How does a binder grip a surface where greasy helical side chains lie beside polar and charged groups? It has to cover the nonpolar patch while offering partners to the polar atoms it cuts off from water. That is the problem a nanobody (VHH) faces here on a DUF2007 domain-containing protein from Alphaproteobacteria. All structures and binding effects below come from computation, not experiment.

Target sequence: MIAIIKTNNPVTMSFARSVLQDSDIGFFMADVNASILEGSVGAILIRLMIIDEDEADARKALIAAGLEKELEPPSK

Starting nanobody: QVQLQESGGGLVQAGGSLRLSCAASGNVSSINIVGWYRQAPGKEREFVAGISRAGTFYADSVKGRFTISRDNAKNTVYLQMNSLKPEDTAVYYCAALDHPTSYDYWGQGTQVTVSS

Modelled complex:
């Protein structure tokens, strides 16, 4: 599992999730409750998690959708 | 700064149609993603539809009934809502993402009420 995006921005997160769903890429959100407790400004970011094997396909879809600046650095 | 203004909400009978508009003004040249969201009383805000250079994306609950489109000359994004159901009743918000800063902008919302 890797984090493809880390953000508390609701537009970024919801759009990224929609792109992954449209591409049939599975995902999981981590740190949601911890981020809520911190009030979220610069504290703990929500992580959009995917399996490592999907990284290339997920990055391609998210870049095409205009989310390239939101992506975490490539794992390799 | 970017300002977003929704319009087109109202009361409609089930099975009816409405078209929402989201007019963007200010420094809009860096806005890259525009989406529609909705929030019913007592519920969390949910994604409805979004548009980027790659195309359009929809929540499963609205696929086939709602269509998002844009008119770049007017800096306006539209949500055509057909076959409306009572469960579509919500405040609808337009939101936009500024590409360089990842800053999100939100409209004030427009009420859509679908009566049975």
């Amino acid at each position: 599992m890797i984090a493809i995006i880390k953000t508390n921005n609701p537009v970024t997160m919801s759009f990224a999730r929609s792109v992954l769903q449209d591409s049939d890429i599975g995902f999981f959100m981590a740190d949601v409750n911890a981020s809520i407790l911190e009030g979220s400004v610069g504290a703990i970011l929500i992580r959009l998690m995917i399996i490592d094997e999907d990284e290339a396909d997920a990055r391609k879809a998210l870049i095409a959708a205009g989310l390239e600046k939101e992506l975490e650095p490539p794992s390799k | 700064q970017v300002q977003l203004q929704e319009s087109g909400g109202g009361l409609v009978q089930a099975g009816g149609s409405l078209r929402l508009s989201c007019a963007a003004s200010g420094n809009v040249s860096s806005i890259n993603i525009v989406g529609w969201y909705r929030q019913a009383p007592g519920k969390e805000r949910e994604f409805v539809a979004g548009i980027s250079r790659a195309g359009t994306f929809y929540a499963d609950s609205v696929k086939g009934r709602f269509t998002i489109s844009r008119d770049n000359a007017k800096n306006t994004v539209y949500l055509q809502m057909n076959s409306l159901k009572p469960e579509d009743t919500a405040v609808y918000y337009c939101a936009a993402l500024d590409h360089p800063t990842s800053y999100d902008y939100w409209g004030q919302g427009t009420q859509v009420t679908v009566s049975s």

Numbering runs sequentially along each chain rather than by an antibody scheme, and all mutations are in the binder. In the starting model, the binder's Ile33 (CDR1), Phe47 (framework) and Phe57 (CDR2) gather around target Phe15. CDR3 rests on target Val11 and hydrogen bonds to target Asn9, Glu68 and Glu70.

What happens with R53K in CDR2 and L97I and S102T in CDR3?

Prediction: The effect is strongly negative. Binder Arg53 has no lasting contact, but Leu97 rests on target Val11, and Ser102 hydrogen bonds to target Asn9 and Glu70. Isoleucine and threonine branch near the backbone and may crowd CDR3, though the candidate cannot be placed reliably enough to tell.

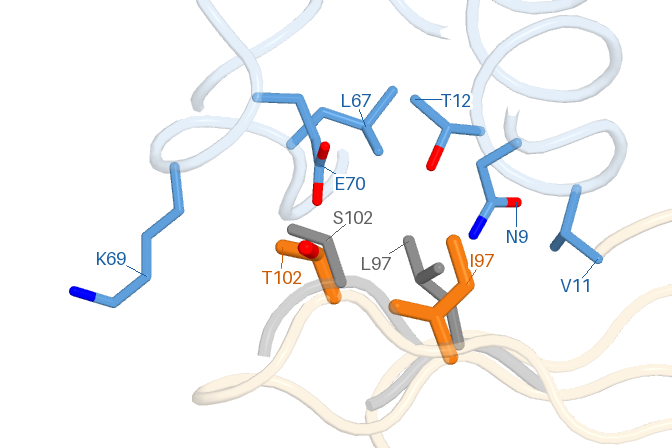
L97I and S102T, overlaid on the earlier pose, with old side chains gray, new ones orange, and target residues, including Asn9, Val11 and Glu70, blue. These views use one predicted model apiece and draw its polar contacts as dashes; the discussion ignores those that don't recur across predictions.

How does the starting design respond to F57Y in CDR2 and P100S in CDR3?

Prediction: A large negative effect follows. Binder Phe57 lies against target Phe15, Val19, Asp22 and Ala65, while Pro100 grazes target Lys69. The mutations add a hydroxyl to the ring and free the loop's backbone, but no dependable arrangement emerges, so contacts cannot explain the result.

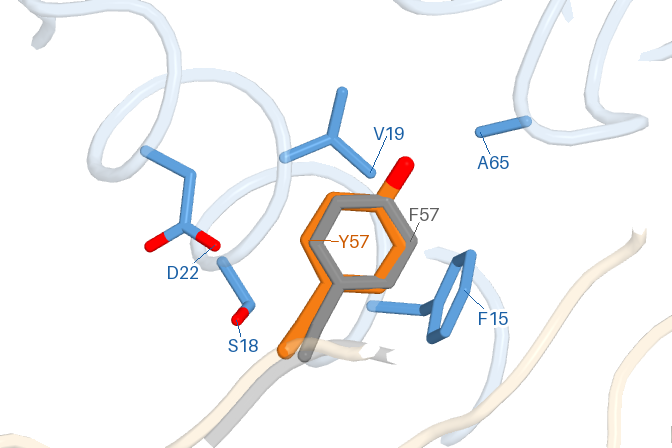
F57Y with target Phe15, Ser18, Val19, Asp22 and Ala65.

What about I33F, G50M and D104T, one in each CDR?

Prediction: This combination is sharply negative, and its placement is uncertain. Binder Ile33 sits on target Phe15 and Leu67, and Gly50 just brushes Phe15, so larger side chains may lack room. The candidate also replaces Asp104, which hydrogen bonds to target Asn9.

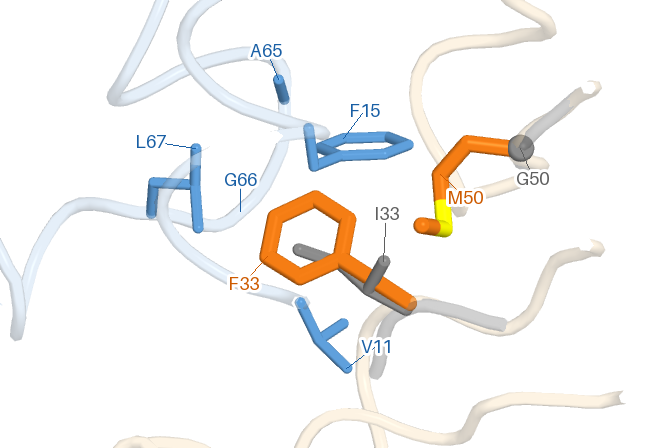
I33F and G50M, overlaid on the earlier pose, near target Phe15 and Leu67.

What do H99T, S102D and D104S do together in CDR3?

Prediction: The effect is positive, and this candidate becomes the best design so far. Binder Asp102 keeps the backbone hydrogen bond to target Asn9 and trades serine's bond to Glu70 for bonds to target Thr7 and Thr12. A carboxylate is a good acceptor for threonine hydroxyls, which may outweigh repulsion from nearby Glu70.

Binder Thr99 leans on target Glu70, giving up histidine's contacts with Glu68 and Lys69. Ser104 still touches target Val11 but loses the bond to Asn9. Elsewhere, binder Tyr37 and Leu97 gain contact with target Val11 and Thr12 respectively, while binder Asn32 loses its bond to the backbone of target Gly66. No mutation can be credited alone, and all three carry forward.

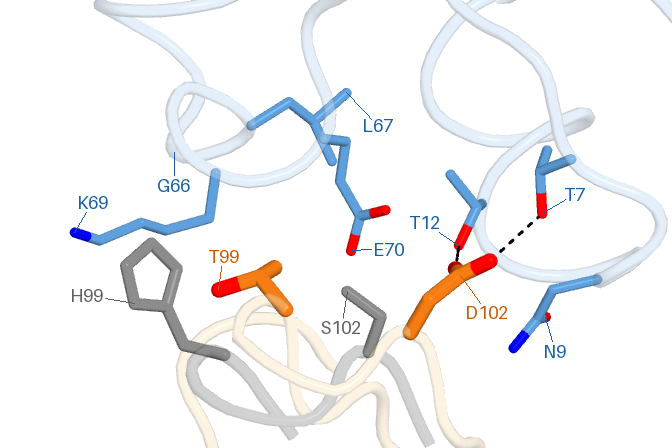
S102D and H99T with target Thr7, Asn9, Thr12, Lys69 and Glu70.

On this background, what comes of I51Y and F57V in CDR2, with D102N?

Prediction: The effect is heavily negative. Binder Tyr51, like isoleucine, only skims target Phe15. Asn102 keeps the bonds to target Thr7 and Thr12 and adds one to Glu70. However, the smaller Val57 no longer reaches target Ala65, binder Ser52 loses its bond to that residue's backbone, and packing on target Val11 thins. These losses may outweigh the gains, including a bond from binder Arg53 to the backbone of target Ile63.

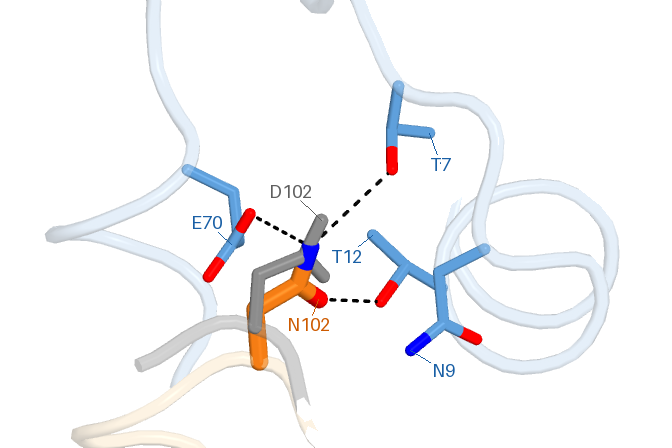
D102N with target Thr7, Asn9, Thr12 and Glu70.

How do S52W in CDR2 and T99N in CDR3 fare?

Prediction: They have a strongly negative effect, leaving no trustworthy model of the complex. Binder Ser52 fits against target Phe15 and hydrogen bonds to the backbone of Ala65. Tryptophan may be too bulky there, although replacing Thr99, which touches target Glu70, could also matter.

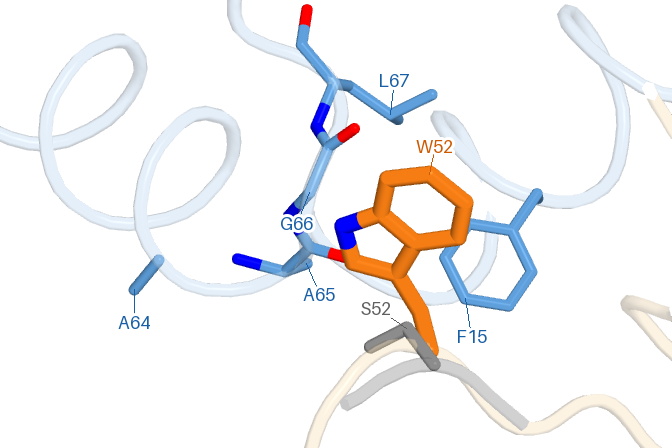
S52W, overlaid on the earlier pose, near target Phe15 and Ala65.

What if A54V and F57Y in CDR2 accompany D102S?

Prediction: The result is negative. Binder Val54 touches target Ala64 instead of Ala65, and Tyr57 also loses Ala65. Ser102 regains its bond to target Glu70 but lacks those to Thr7 and Thr12, and target Val11 is less well covered. Either end of the interface could be responsible.

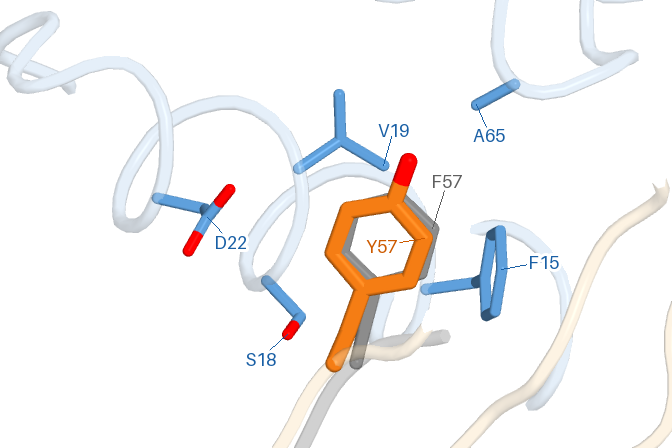
F57Y beside target Phe15, Ser18, Val19, Asp22 and Ala65.

What follows from L97W, D98R and D102M in CDR3?

Prediction: The effect is negative and large, with no reliable placement. Binder Leu97 nestles against target Val11 and Thr12, where tryptophan may not fit, and methionine cannot reproduce the side-chain hydrogen bonds of Asp102. Arginine might attract target Glu70, but the Asp98 it replaces hardly reaches that residue.

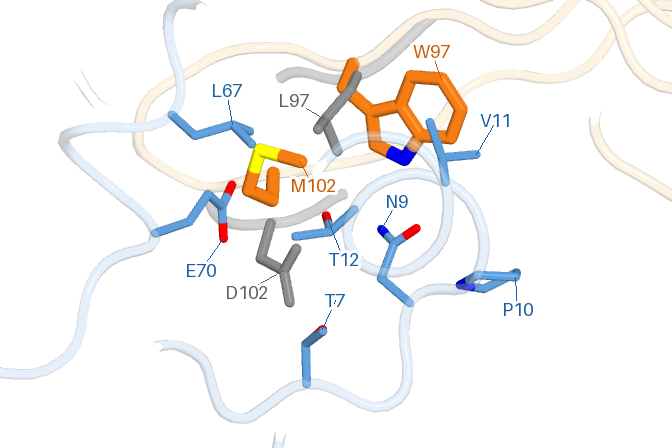
D102M and L97W, overlaid on the earlier pose, near target Thr7, Val11 and Thr12.

How does the design take F57K, T99N and P100E?

Prediction: The outcome is strongly negative, and the binding geometry is unresolved. Lysine replaces the binder's ring against target Phe15 and Val19 with a flexible, charged chain, probably a poor match for that nonpolar surface. The CDR3 mutations, near target Lys69 and Glu70, may contribute.

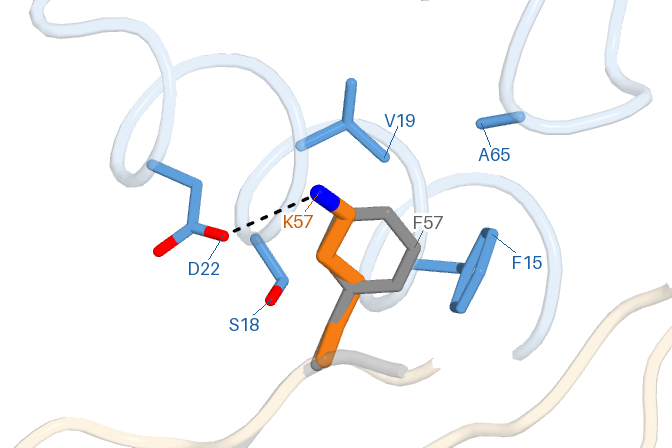
F57K with target Phe15, Ser18, Val19, Asp22 and Ala65.

What do F57W and T99H bring?

Prediction: They bring a large negative effect. Binder Trp57 touches the same target residues as phenylalanine, while His99 rests on target Lys69 instead of Glu70. Binder Phe47 gains contact with target Phe15 as Ser52 loses it, and binder Tyr37 and Leu97 slip off target Val11. A shifted fit is plausible, but these changes hardly explain the size of the drop.

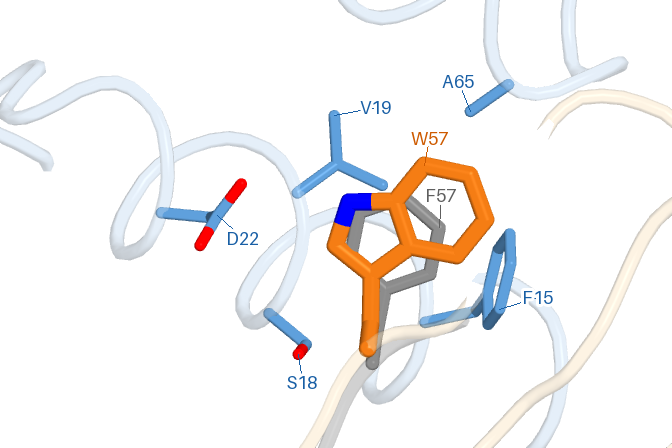
F57W with target Phe15, Ser18, Val19, Asp22 and Ala65.

What happens when I33L in CDR1 joins D102Q?

Prediction: Their effect is negative. Binder Leu33 preserves the packing on target Phe15 and Leu67. Gln102 bonds to target Glu70 but not to Thr7 or Thr12, perhaps because it is too long, and binder Ser52, Leu97 and Thr99 each lose some packing.

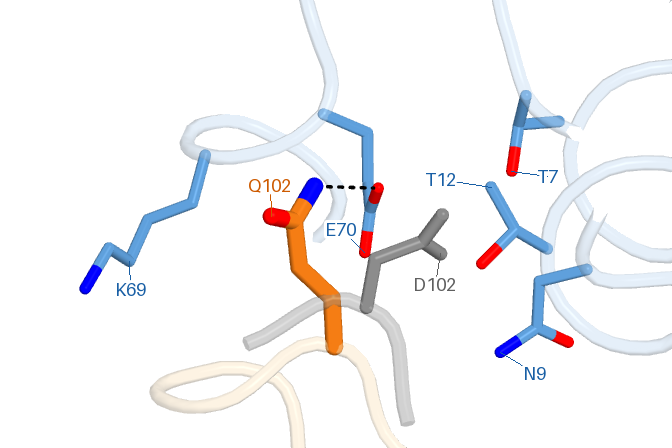
D102Q with target Thr7, Asn9, Thr12, Lys69 and Glu70.

What about A54V and F57Y with D102N?

Prediction: This set has a negative effect. Binder positions 54 and 57 again lose target Ala65. Asn102 keeps the bond to target Thr12 and gains Glu70 but misses Thr7. With either serine or asparagine at 102, the cost could lie in the shared CDR2 mutations or in losing aspartate.

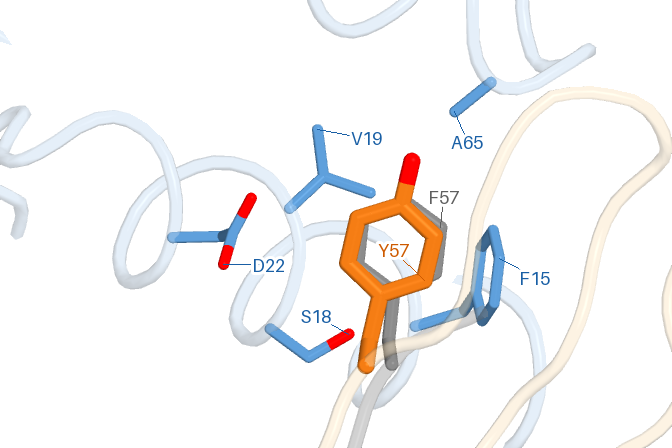
F57Y alongside target Phe15, Ser18, Val19, Asp22 and Ala65.

How do S52D and D98N affect the design?

Prediction: They are sharply negative, and no convincing complex forms in the model. The hydroxyl of binder Ser52 can donate a hydrogen bond to the backbone of target Ala65. Aspartate normally cannot, and it would bring charge beside target Phe15. That seems a likelier cause than changing the binder's peripheral Asp98, though neither is tested alone.

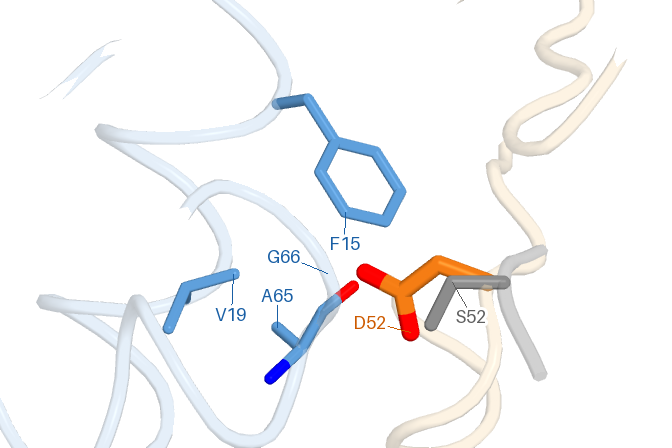
S52D, overlaid on the earlier pose, near target Phe15 and Ala65.

What results from I51W in CDR2 and L97H in CDR3?

Prediction: A strongly negative effect results, without a clear placement. Histidine puts a polar ring where binder Leu97 meets target Val11 and Thr12. Binder Ile51 scarcely contacts target Phe15, so tryptophan there might instead disturb the nanobody's own packing.

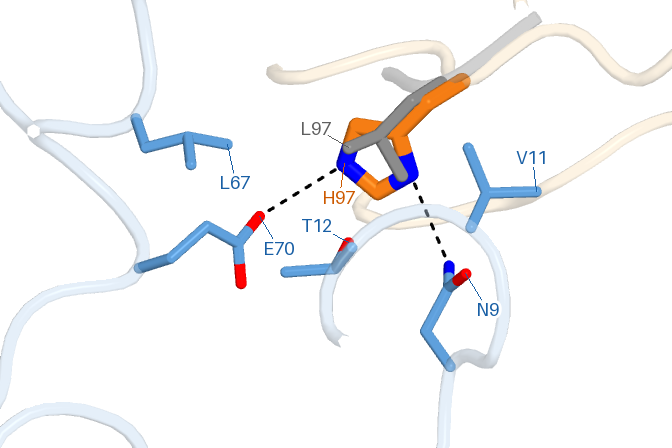
L97H with target Asn9, Val11, Thr12, Leu67 and Glu70.

How does the best design so far respond to F57Y and P100S?

Prediction: The effect is positive, and both mutations carry forward. Binder Tyr57 keeps all of phenylalanine's contacts, including target Ala65. Ser100 hydrogen bonds to target Lys69, which proline only grazes, and binder Ser104 gains a bond to target Asn9, although Ser52 leaves target Phe15. The same pair is strongly negative on the starting design, which suggests that its value depends on the remodelled CDR3.

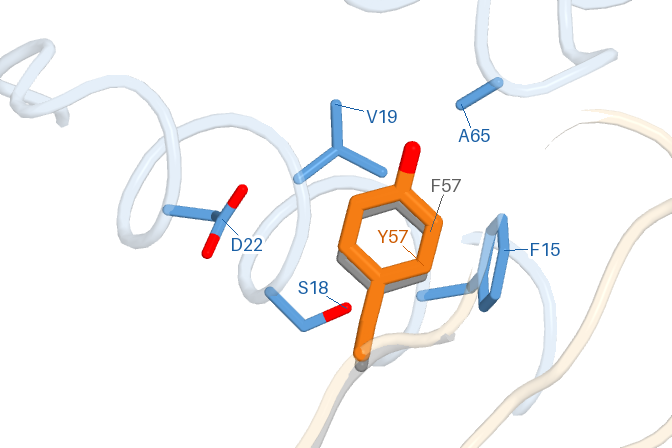
F57Y near target Phe15, Ser18, Val19, Asp22 and Ala65.

From there, what do A54P in CDR2 and T99S and S104Y in CDR3 do?

Prediction: Their effect is heavily negative, and the candidate's position is uncertain. Binder Ser104 sits against target Asn9 and Val11, where tyrosine may be too large. Serine also trims the side chain touching target Glu70, and proline could strain CDR2 near target Ala64.

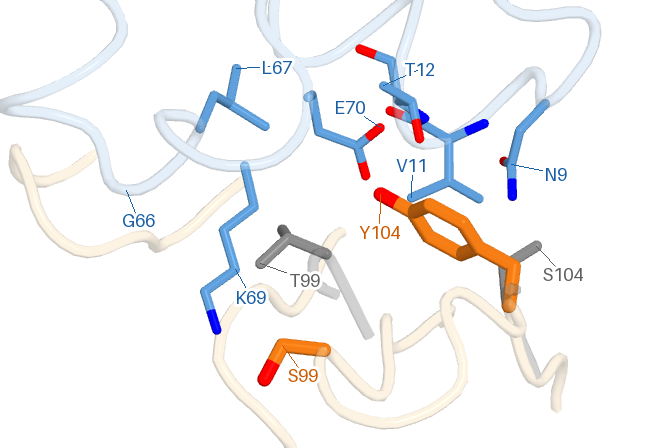
S104Y and T99S, overlaid on the earlier pose, near target Asn9, Val11 and Glu70.

The best design overall carries F57Y, H99T, P100S, S102D and D104S. Relative to the start, their predicted effect is strongly positive, and the interface is modelled with moderate confidence.

Final nanobody: QVQLQESGGGLVQAGGSLRLSCAASGNVSSINIVGWYRQAPGKEREFVAGISRAGTYYADSVKGRFTISRDNAKNTVYLQMNSLKPEDTAVYYCAALDTSTDYSYWGQGTQVTVSS

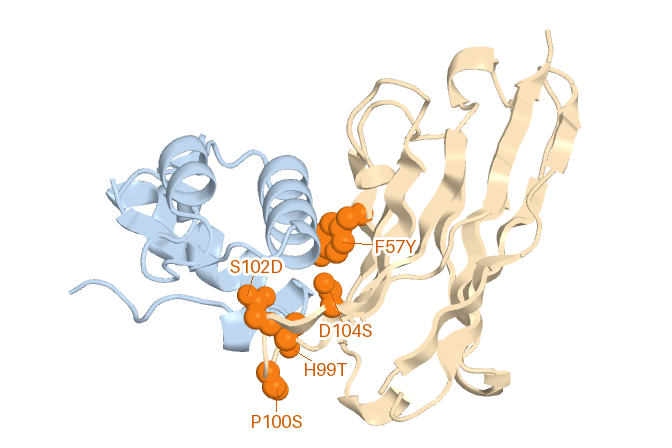
The final complex, with the target pale blue, the binder pale orange and the mutated side chains as orange spheres.

The predictions favor a binder that covers this target's nonpolar patch with side chains of matching size. Binder Ile33, Phe47 and a tyrosine or phenylalanine at 57 surround target Phe15, while binder Tyr37, Leu97 and Trp106 cover target Val11.

Around that patch, they favor short polar side chains: binder Ser52 for the backbone of target Ala65, Asp102 for target Thr7, Asn9 and Thr12, Thr99 against target Glu70, and serines at 100 and 104 for target Lys69 and Asn9.

They disfavor candidates with much added bulk at binder positions 50, 51, 52, 97 or 104, charge at 52 or 57, valine or tryptophan at 57, or a replacement for Asp102. Because every mutation arrives with others, these preferences are inferences, and each may depend on the surrounding sequence.